# A helical minibinder against HPr

## The starting design and how it sat

The starting design was a 79-residue minibinder against the bacterial phosphocarrier protein HPr.

Target sequence: MLTQTLTVKNRLGLHARPSALLAKTANLYESSILLKDKVRTVDAKSILGLMTMALPKGTELVVCVDGPDEASALRHVVELFETRFGEPD

Starting design: PDYEKFSIPELEAEMRRLERAMARLADQEKADPDVKRAFAAGEVPPNTPRIVELNRQGAVKQKAYLRALELLEQKEAAQ

This is the structural model for those sequences.
Amino acid sequence: MLTQTLTVKNRLGLHARPSALLAKTANLYESSILLKDKVRTVDAKSILGLMTMALPKGTELVVCVDGPDEASALRHVVELFETRFGEPD
Amino acid sequence: PDYEKFSIPELEAEMRRLERAMARLADQEKADPDVKRAFAAGEVPPNTPRIVELNRQGAVKQKAYLRALELLEQKEAAQ
């Protein structure tokens, strides 16, 4: 199991587009991918779970990845957050 | 719908419609009593028949949304 703290960096936060891209990416991997904020744990493979979190810019979260491809899955998820899902600041 | 035949404004409108639909489904899931209980316990929501169906509908809209986005980006790059 791998964990890492991430920050939402894109201006509009985790709205429909980044949520759809993240869920698509998460579904490429066999590993379990969970996102945890202060109040909730959601499955990153669920578009509705991600939209329920609706995290604004600047929010910190923890990603938890556990499975046979966990290193690749974590790297890809981190890349999406660091590149702001292809959105401006 | 045959998104390949949509204009840029039509793809944008369709994407906004899909965003609203997914947001309404997320609101329904968040309001579900079993989801509320799971969140209060720090757990992942359970796969009750209601939640499975909501997630299935969400996945359908997500797929359509991503397809429309792909085509929109292709059309914008061709301009």

All structures and changes in binding described here were predicted, and none was measured. Target residues are marked as HPr's; all others belong to the binder.

Along binder helix 1, E19, M22, L25 and K30 lay against HPr's A16, M51, L48 and T52, respectively. F39 in helix 2 rested on HPr's R40, V42 and T52, and the loop residue V44 met HPr's L34 and T41. In helix 3, Q62, Y65 and L66 gathered around HPr's A20, while L69 touched HPr's R17 and E73 formed a salt bridge with it.

Each trial was built on, and compared with, the best design so far, called the parent sequence.

## Helices 1 and 3

Trial 1, A21M/Q62L, improved predicted binding and became the parent sequence. In helix 3, Q62 had hydrogen-bonded to the backbone of HPr's A20. Leucine gave up that bond but stayed against HPr's A20 and I47, a nonpolar patch that plausibly suited it better. Position 21 in helix 1 made no lasting contact either way, though neither swap was tested alone. Elsewhere, M22 picked up HPr's I47 and L69 left HPr's R17.

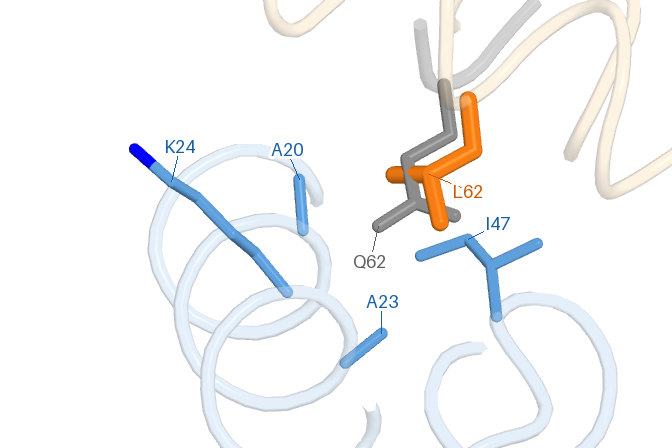
Q62L beside HPr's A20, A23, K24 and I47, with the old side chain gray, the new one orange and target residues blue. Only one of the repeated predictions is pictured each time, with dashes for its possible hydrogen bonds; the text follows the consensus of the predictions, so the two can differ.

The A26V/D27A variant of trial 2 was dropped, as it was predicted to bind far worse. In helix 1, valine kept alanine's contact with HPr's L48 and also reached HPr's T52, while position 27 had no stable partner on the target before or after. These contacts did not explain the loss.

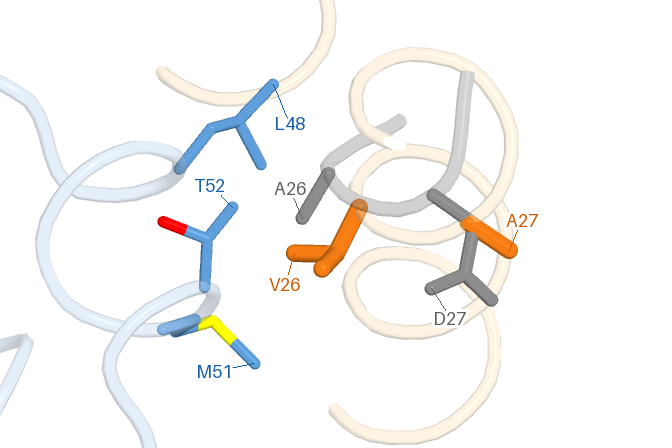
A26V/D27A with HPr's L48, M51 and T52.

Per the model, binding after E43L/L69A in trial 3 moved sharply downward. Loop position 43 only grazed HPr's T41 with either side chain. In helix 3, L69 had leaned on HPr's L21, whereas alanine held no contact, and M22 also lost HPr's I47. Reduced nonpolar burial may have contributed.

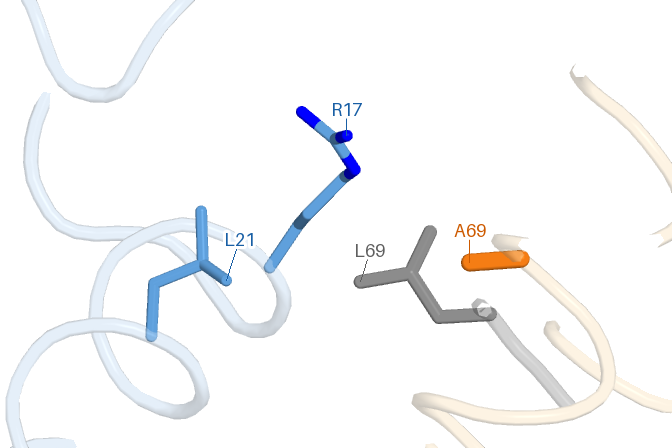
L69A with HPr's R17 and L21.

## Aromatic contacts and the surface around HPr's I47

In trial 4, the predicted grip of the F39M/Y65F variant loosened greatly. The F39 ring had covered HPr's R40, V42 and T52, and Y65 had lain across HPr's R17 and A20. One swap traded a ring for a flexible chain and the other removed a hydroxyl. The variant could not be placed reliably on HPr, so its new contacts were unknown.

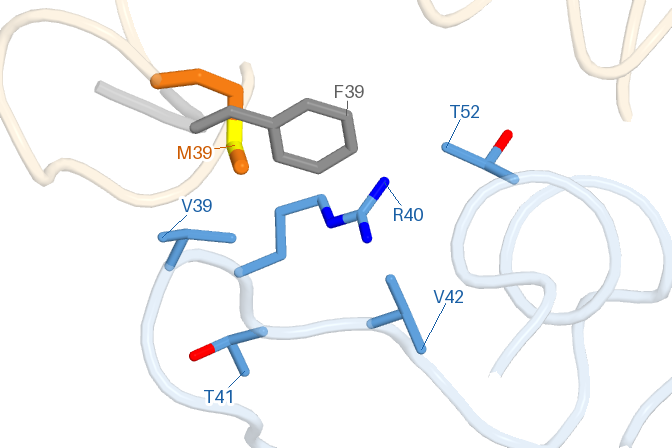
F39M laid onto the parent's pose, with HPr's R40, V42 and T52.

The bottom line on A26V/N55W, trial 5, was much poorer predicted binding, with no dependable bound structure. A26 had sat against HPr's L48, and N55 in helix 3 had hydrogen-bonded to HPr's S46. The much bulkier tryptophan was unlikely to preserve that bond, although its effect could not be separated from the valine's.

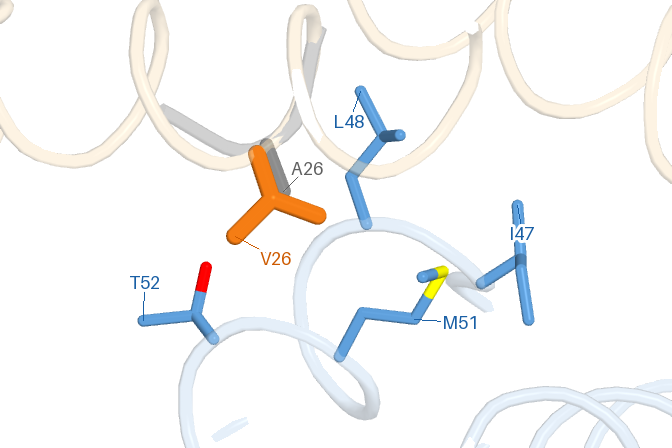
A26V overlaid on the parent's pose, with HPr's I47, L48, M51 and T52.

Trial 6's M22Y/G42Q variant was discarded, with far worse modelled binding and an uncertain position on the target. M22 had fitted against HPr's I47 and M51, where a rigid ring with a polar tip may have been awkward. The loop residue G42 had made a backbone hydrogen bond to HPr's T41, possibly relying on a conformation that glycine adopts more easily than glutamine.

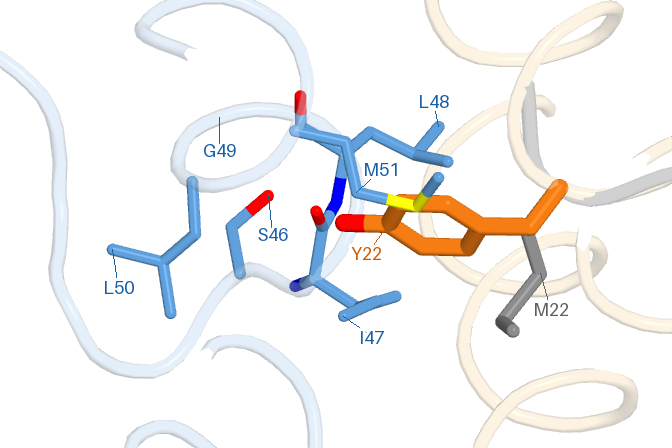
M22Y superimposed on the parent's pose, with HPr's I47, L48 and M51.

Computed binding after V44T/G58F, trial 7, fell far below that of the parent sequence, and no clear binding mode emerged. Threonine put a hydroxyl where valine had met HPr's L34 and T41. G58 in helix 3 had just brushed HPr's I47 and L48. A glycine facing the target can mark a close approach of the helix, so there may have been no room for a ring.

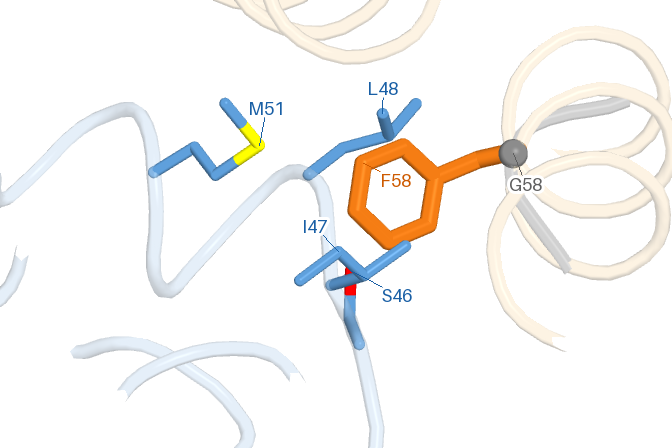
G58F laid onto the parent's pose, with HPr's S46, I47, L48 and M51.

The modelled hold of the L62F/Y65L variant in trial 8 was far looser, and its placement was unresolved. Both original helix 3 residues had touched HPr's A20, with L62 also on HPr's I47 and Y65 on HPr's R17. The pair remained hydrophobic after the swaps, which suggested that shape mattered here as well.

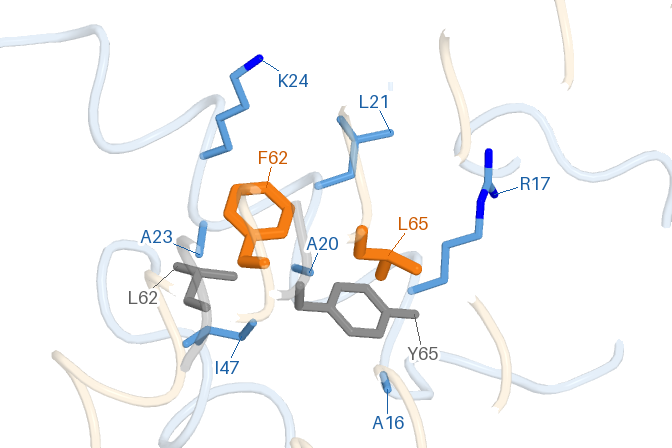
L62F/Y65L with HPr's R17, A20 and I47.

For A26E/V44I, trial 9, the verdict was much poorer predicted binding, without a trustworthy complex to inspect. Glutamate brought a charge to where alanine had met HPr's nonpolar L48, and burying an unpaired charge is usually costly. Isoleucine added bulk where valine had fitted against HPr's L34 and T41. Either could have been responsible.

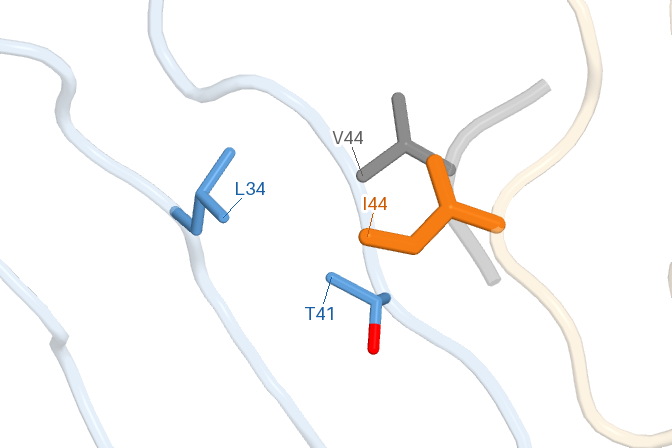
V44I overlaid on the parent's pose, with HPr's L34 and T41.

## Helices 1 and 2 and their flanking contacts

The E19L/L54V variant in trial 10 was set aside, being expected to bind far worse. E19 had rested on HPr's A16, and L54 in helix 3 had skimmed HPr's L48. Valine favors helices less than leucine does, but with no settled structure for the complex, the cause stayed open.

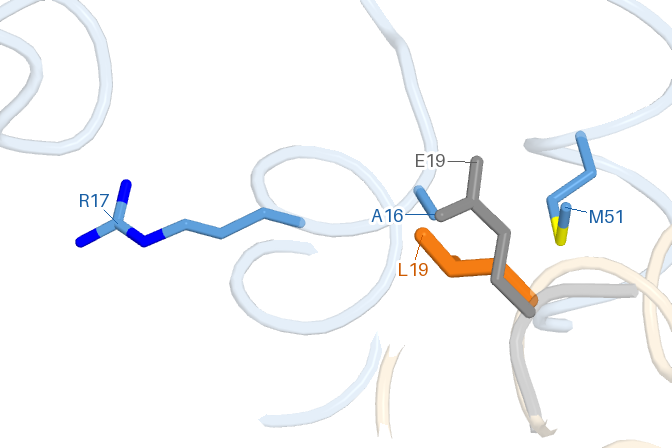
E19L superimposed on the parent's pose, with HPr's A16, R17 and M51.

Per the model, A23R/F39H moved binding upward in trial 11, and both swaps were carried forward. In helix 1, A23 had scarcely reached HPr's M51, whereas the longer arginine lay against that residue and hydrogen-bonded to its backbone. Histidine at 39 kept HPr's R40 but lost HPr's V42 and T52. The contacts pointed toward arginine as the helpful swap, though the trial did not isolate it.

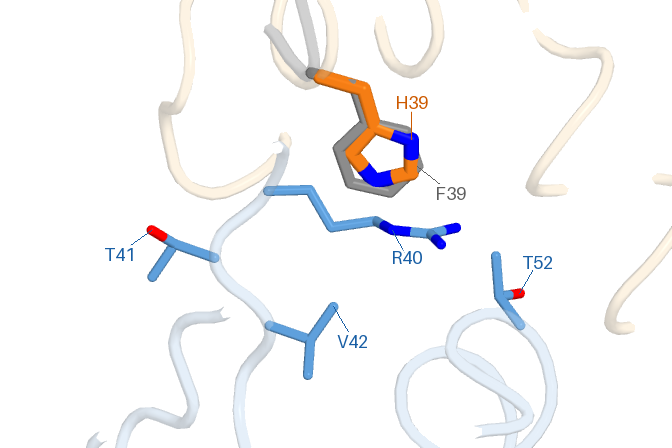
F39H with HPr's R40, T41, V42 and T52.

In trial 12, the predicted grip of E29F/L69D neither tightened nor loosened appreciably, so the parent sequence stayed. E29 in helix 1 had only grazed HPr's S46, L48 and G49. Phenylalanine settled onto HPr's L48, G49 and T52, while K30 lost HPr's T52. Aspartate at 69 gave up HPr's L21 but remained against HPr's R17 and formed a salt bridge with it. Gains and losses may have cancelled.

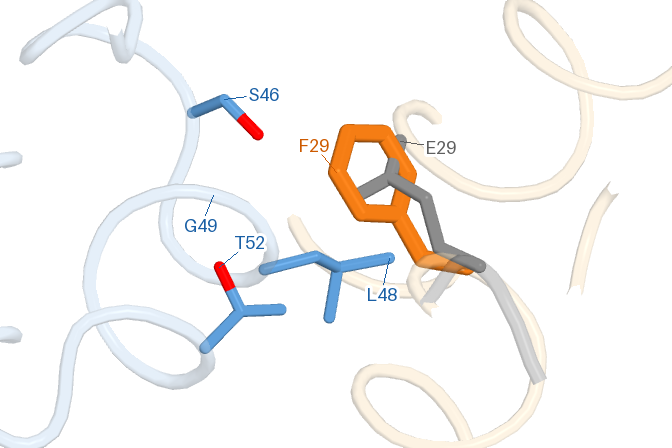
E29F with HPr's S46, L48, G49 and T52.

The result for E19A/L62I, trial 13, was much poorer computed binding and no reliable placement. Alanine removed most of the side chain that had met HPr's A16. Isoleucine branches closer to the backbone than leucine and may have fitted HPr's A20 and I47 less well. Both replacements of E19 had now fared badly, but each came with another swap.

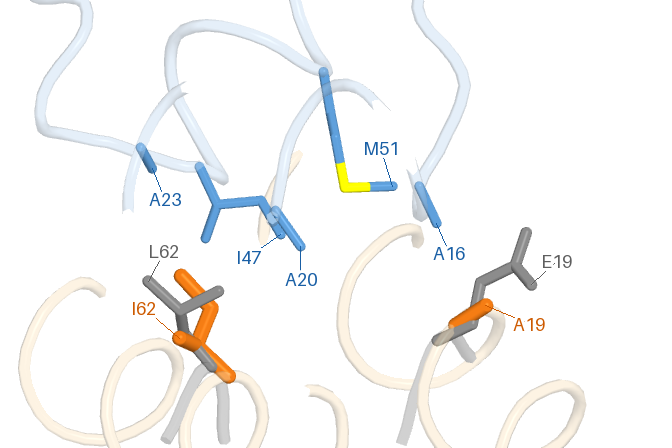
E19A/L62I with HPr's A16, A20, I47 and M51.

Trial 14's E29M/H39F variant was a keeper: it was predicted to bind better and became the parent sequence. Methionine made nonpolar contact with HPr's L48, which glutamate had hardly reached. The restored F39 stayed on HPr's R40 and regained HPr's V42. V44 gained HPr's V42 and D43, while K30 lost HPr's T52. Better coverage of hydrophobic surface was a plausible explanation for the pair's effect.

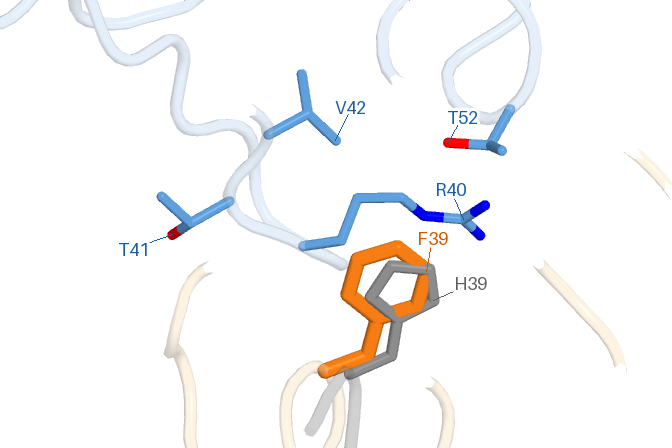
H39F with HPr's R40, T41, V42 and T52.

## The loop and helix 3

Modelled binding after E43Q/Y65K, trial 15, dropped steeply, leaving the bound arrangement uncertain. E43 had been only marginally in touch with HPr's T41. Lysine at 65 removed the ring lying on HPr's R17 and A20 and introduced a positive charge that the arginine could have repelled.

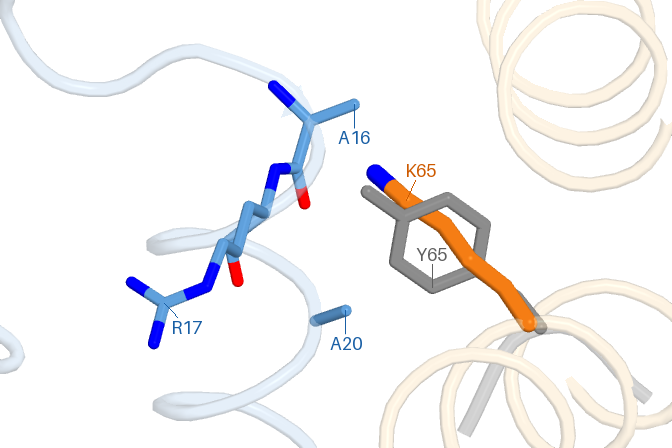
Y65K laid onto the parent's pose, with HPr's A16, R17 and A20.

The computed grip of A26V/V44P in trial 16 was about unchanged, and the swaps were not kept. V26 again touched HPr's L48 and T52. Proline at 44 retained HPr's V42 and exchanged HPr's D43 for HPr's L34 and T41, while K30 recovered HPr's T52. Valine at 26 was therefore tolerable in this setting, so the losses in trials 2 and 5 could not simply be assigned to it.

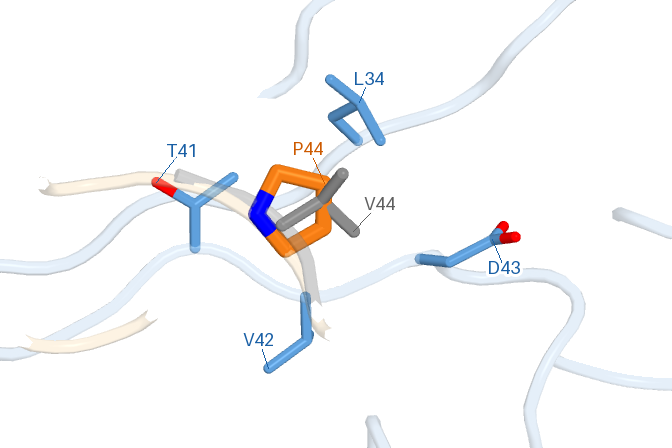
V44P with HPr's L34, T41, V42 and D43.

The bottom line on G58F/L66V, trial 17, was far poorer predicted binding, with no well-defined complex. Valine shortened a side chain that had reached HPr's A20 and K24. Phenylalanine again replaced the glycine near HPr's I47 and L48. A second large loss involving G58F fitted the idea of crowding there, without proving it.

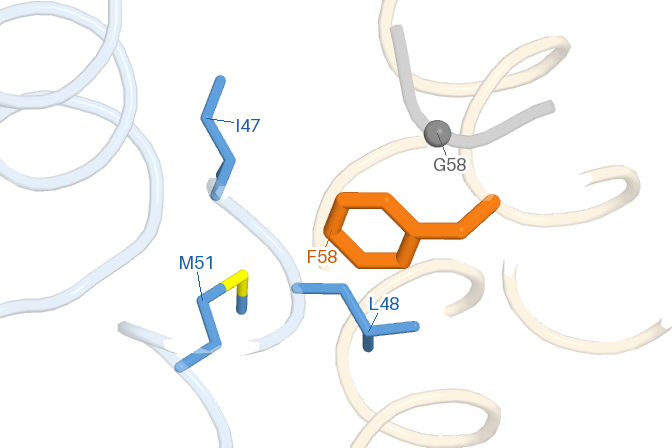
G58F with HPr's I47, L48 and M51.

## The whole interface

The best design came from trial 14 and carried A21M/A23R/E29M/Q62L, with position 39 back at phenylalanine. It was predicted to bind far better than the starting design, and its interface was modelled with confidence.

Final design: PDYEKFSIPELEAEMRRLERMMRRLADQMKADPDVKRAFAAGEVPPNTPRIVELNRQGAVKLKAYLRALELLEQKEAAQ

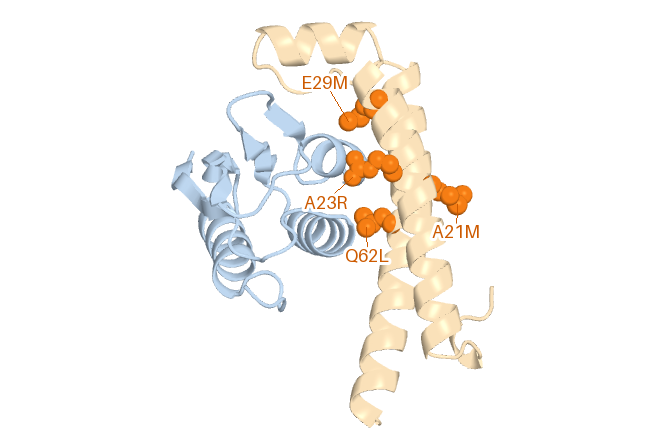
The final complex, with HPr pale blue, the binder pale orange and side chains that differ from the start as orange spheres.

The predictions favored nonpolar cover for HPr's A20, I47, L48 and M51: leucine at 62 and 25, flexible methionine at 22 and 29, and a small residue at 26. On either side, the favored design placed aromatic rings against arginines, F39 at HPr's R40 and Y65 at HPr's R17. E19, L66, L69 and a compact nonpolar residue at 44 filled out the contact surface.

Its polar links had specific partners: the G42 backbone with HPr's T41, N55 with HPr's S46, and E73 with HPr's R17. The long R23 side chain still lay against HPr's M51, though its earlier hydrogen bond was absent from the final model. K30 sat near the like charge of HPr's R40, a possible weakness that went untested.

The predictions disfavored variants with large rings at 22, 55, 58 or 62, isoleucine at 62, glutamate at 26, small nonpolar residues at 66 or 69, or replacements for E19, G42 or Y65. Because every trial paired two swaps, each of these cautions rests on a combination rather than on a single residue.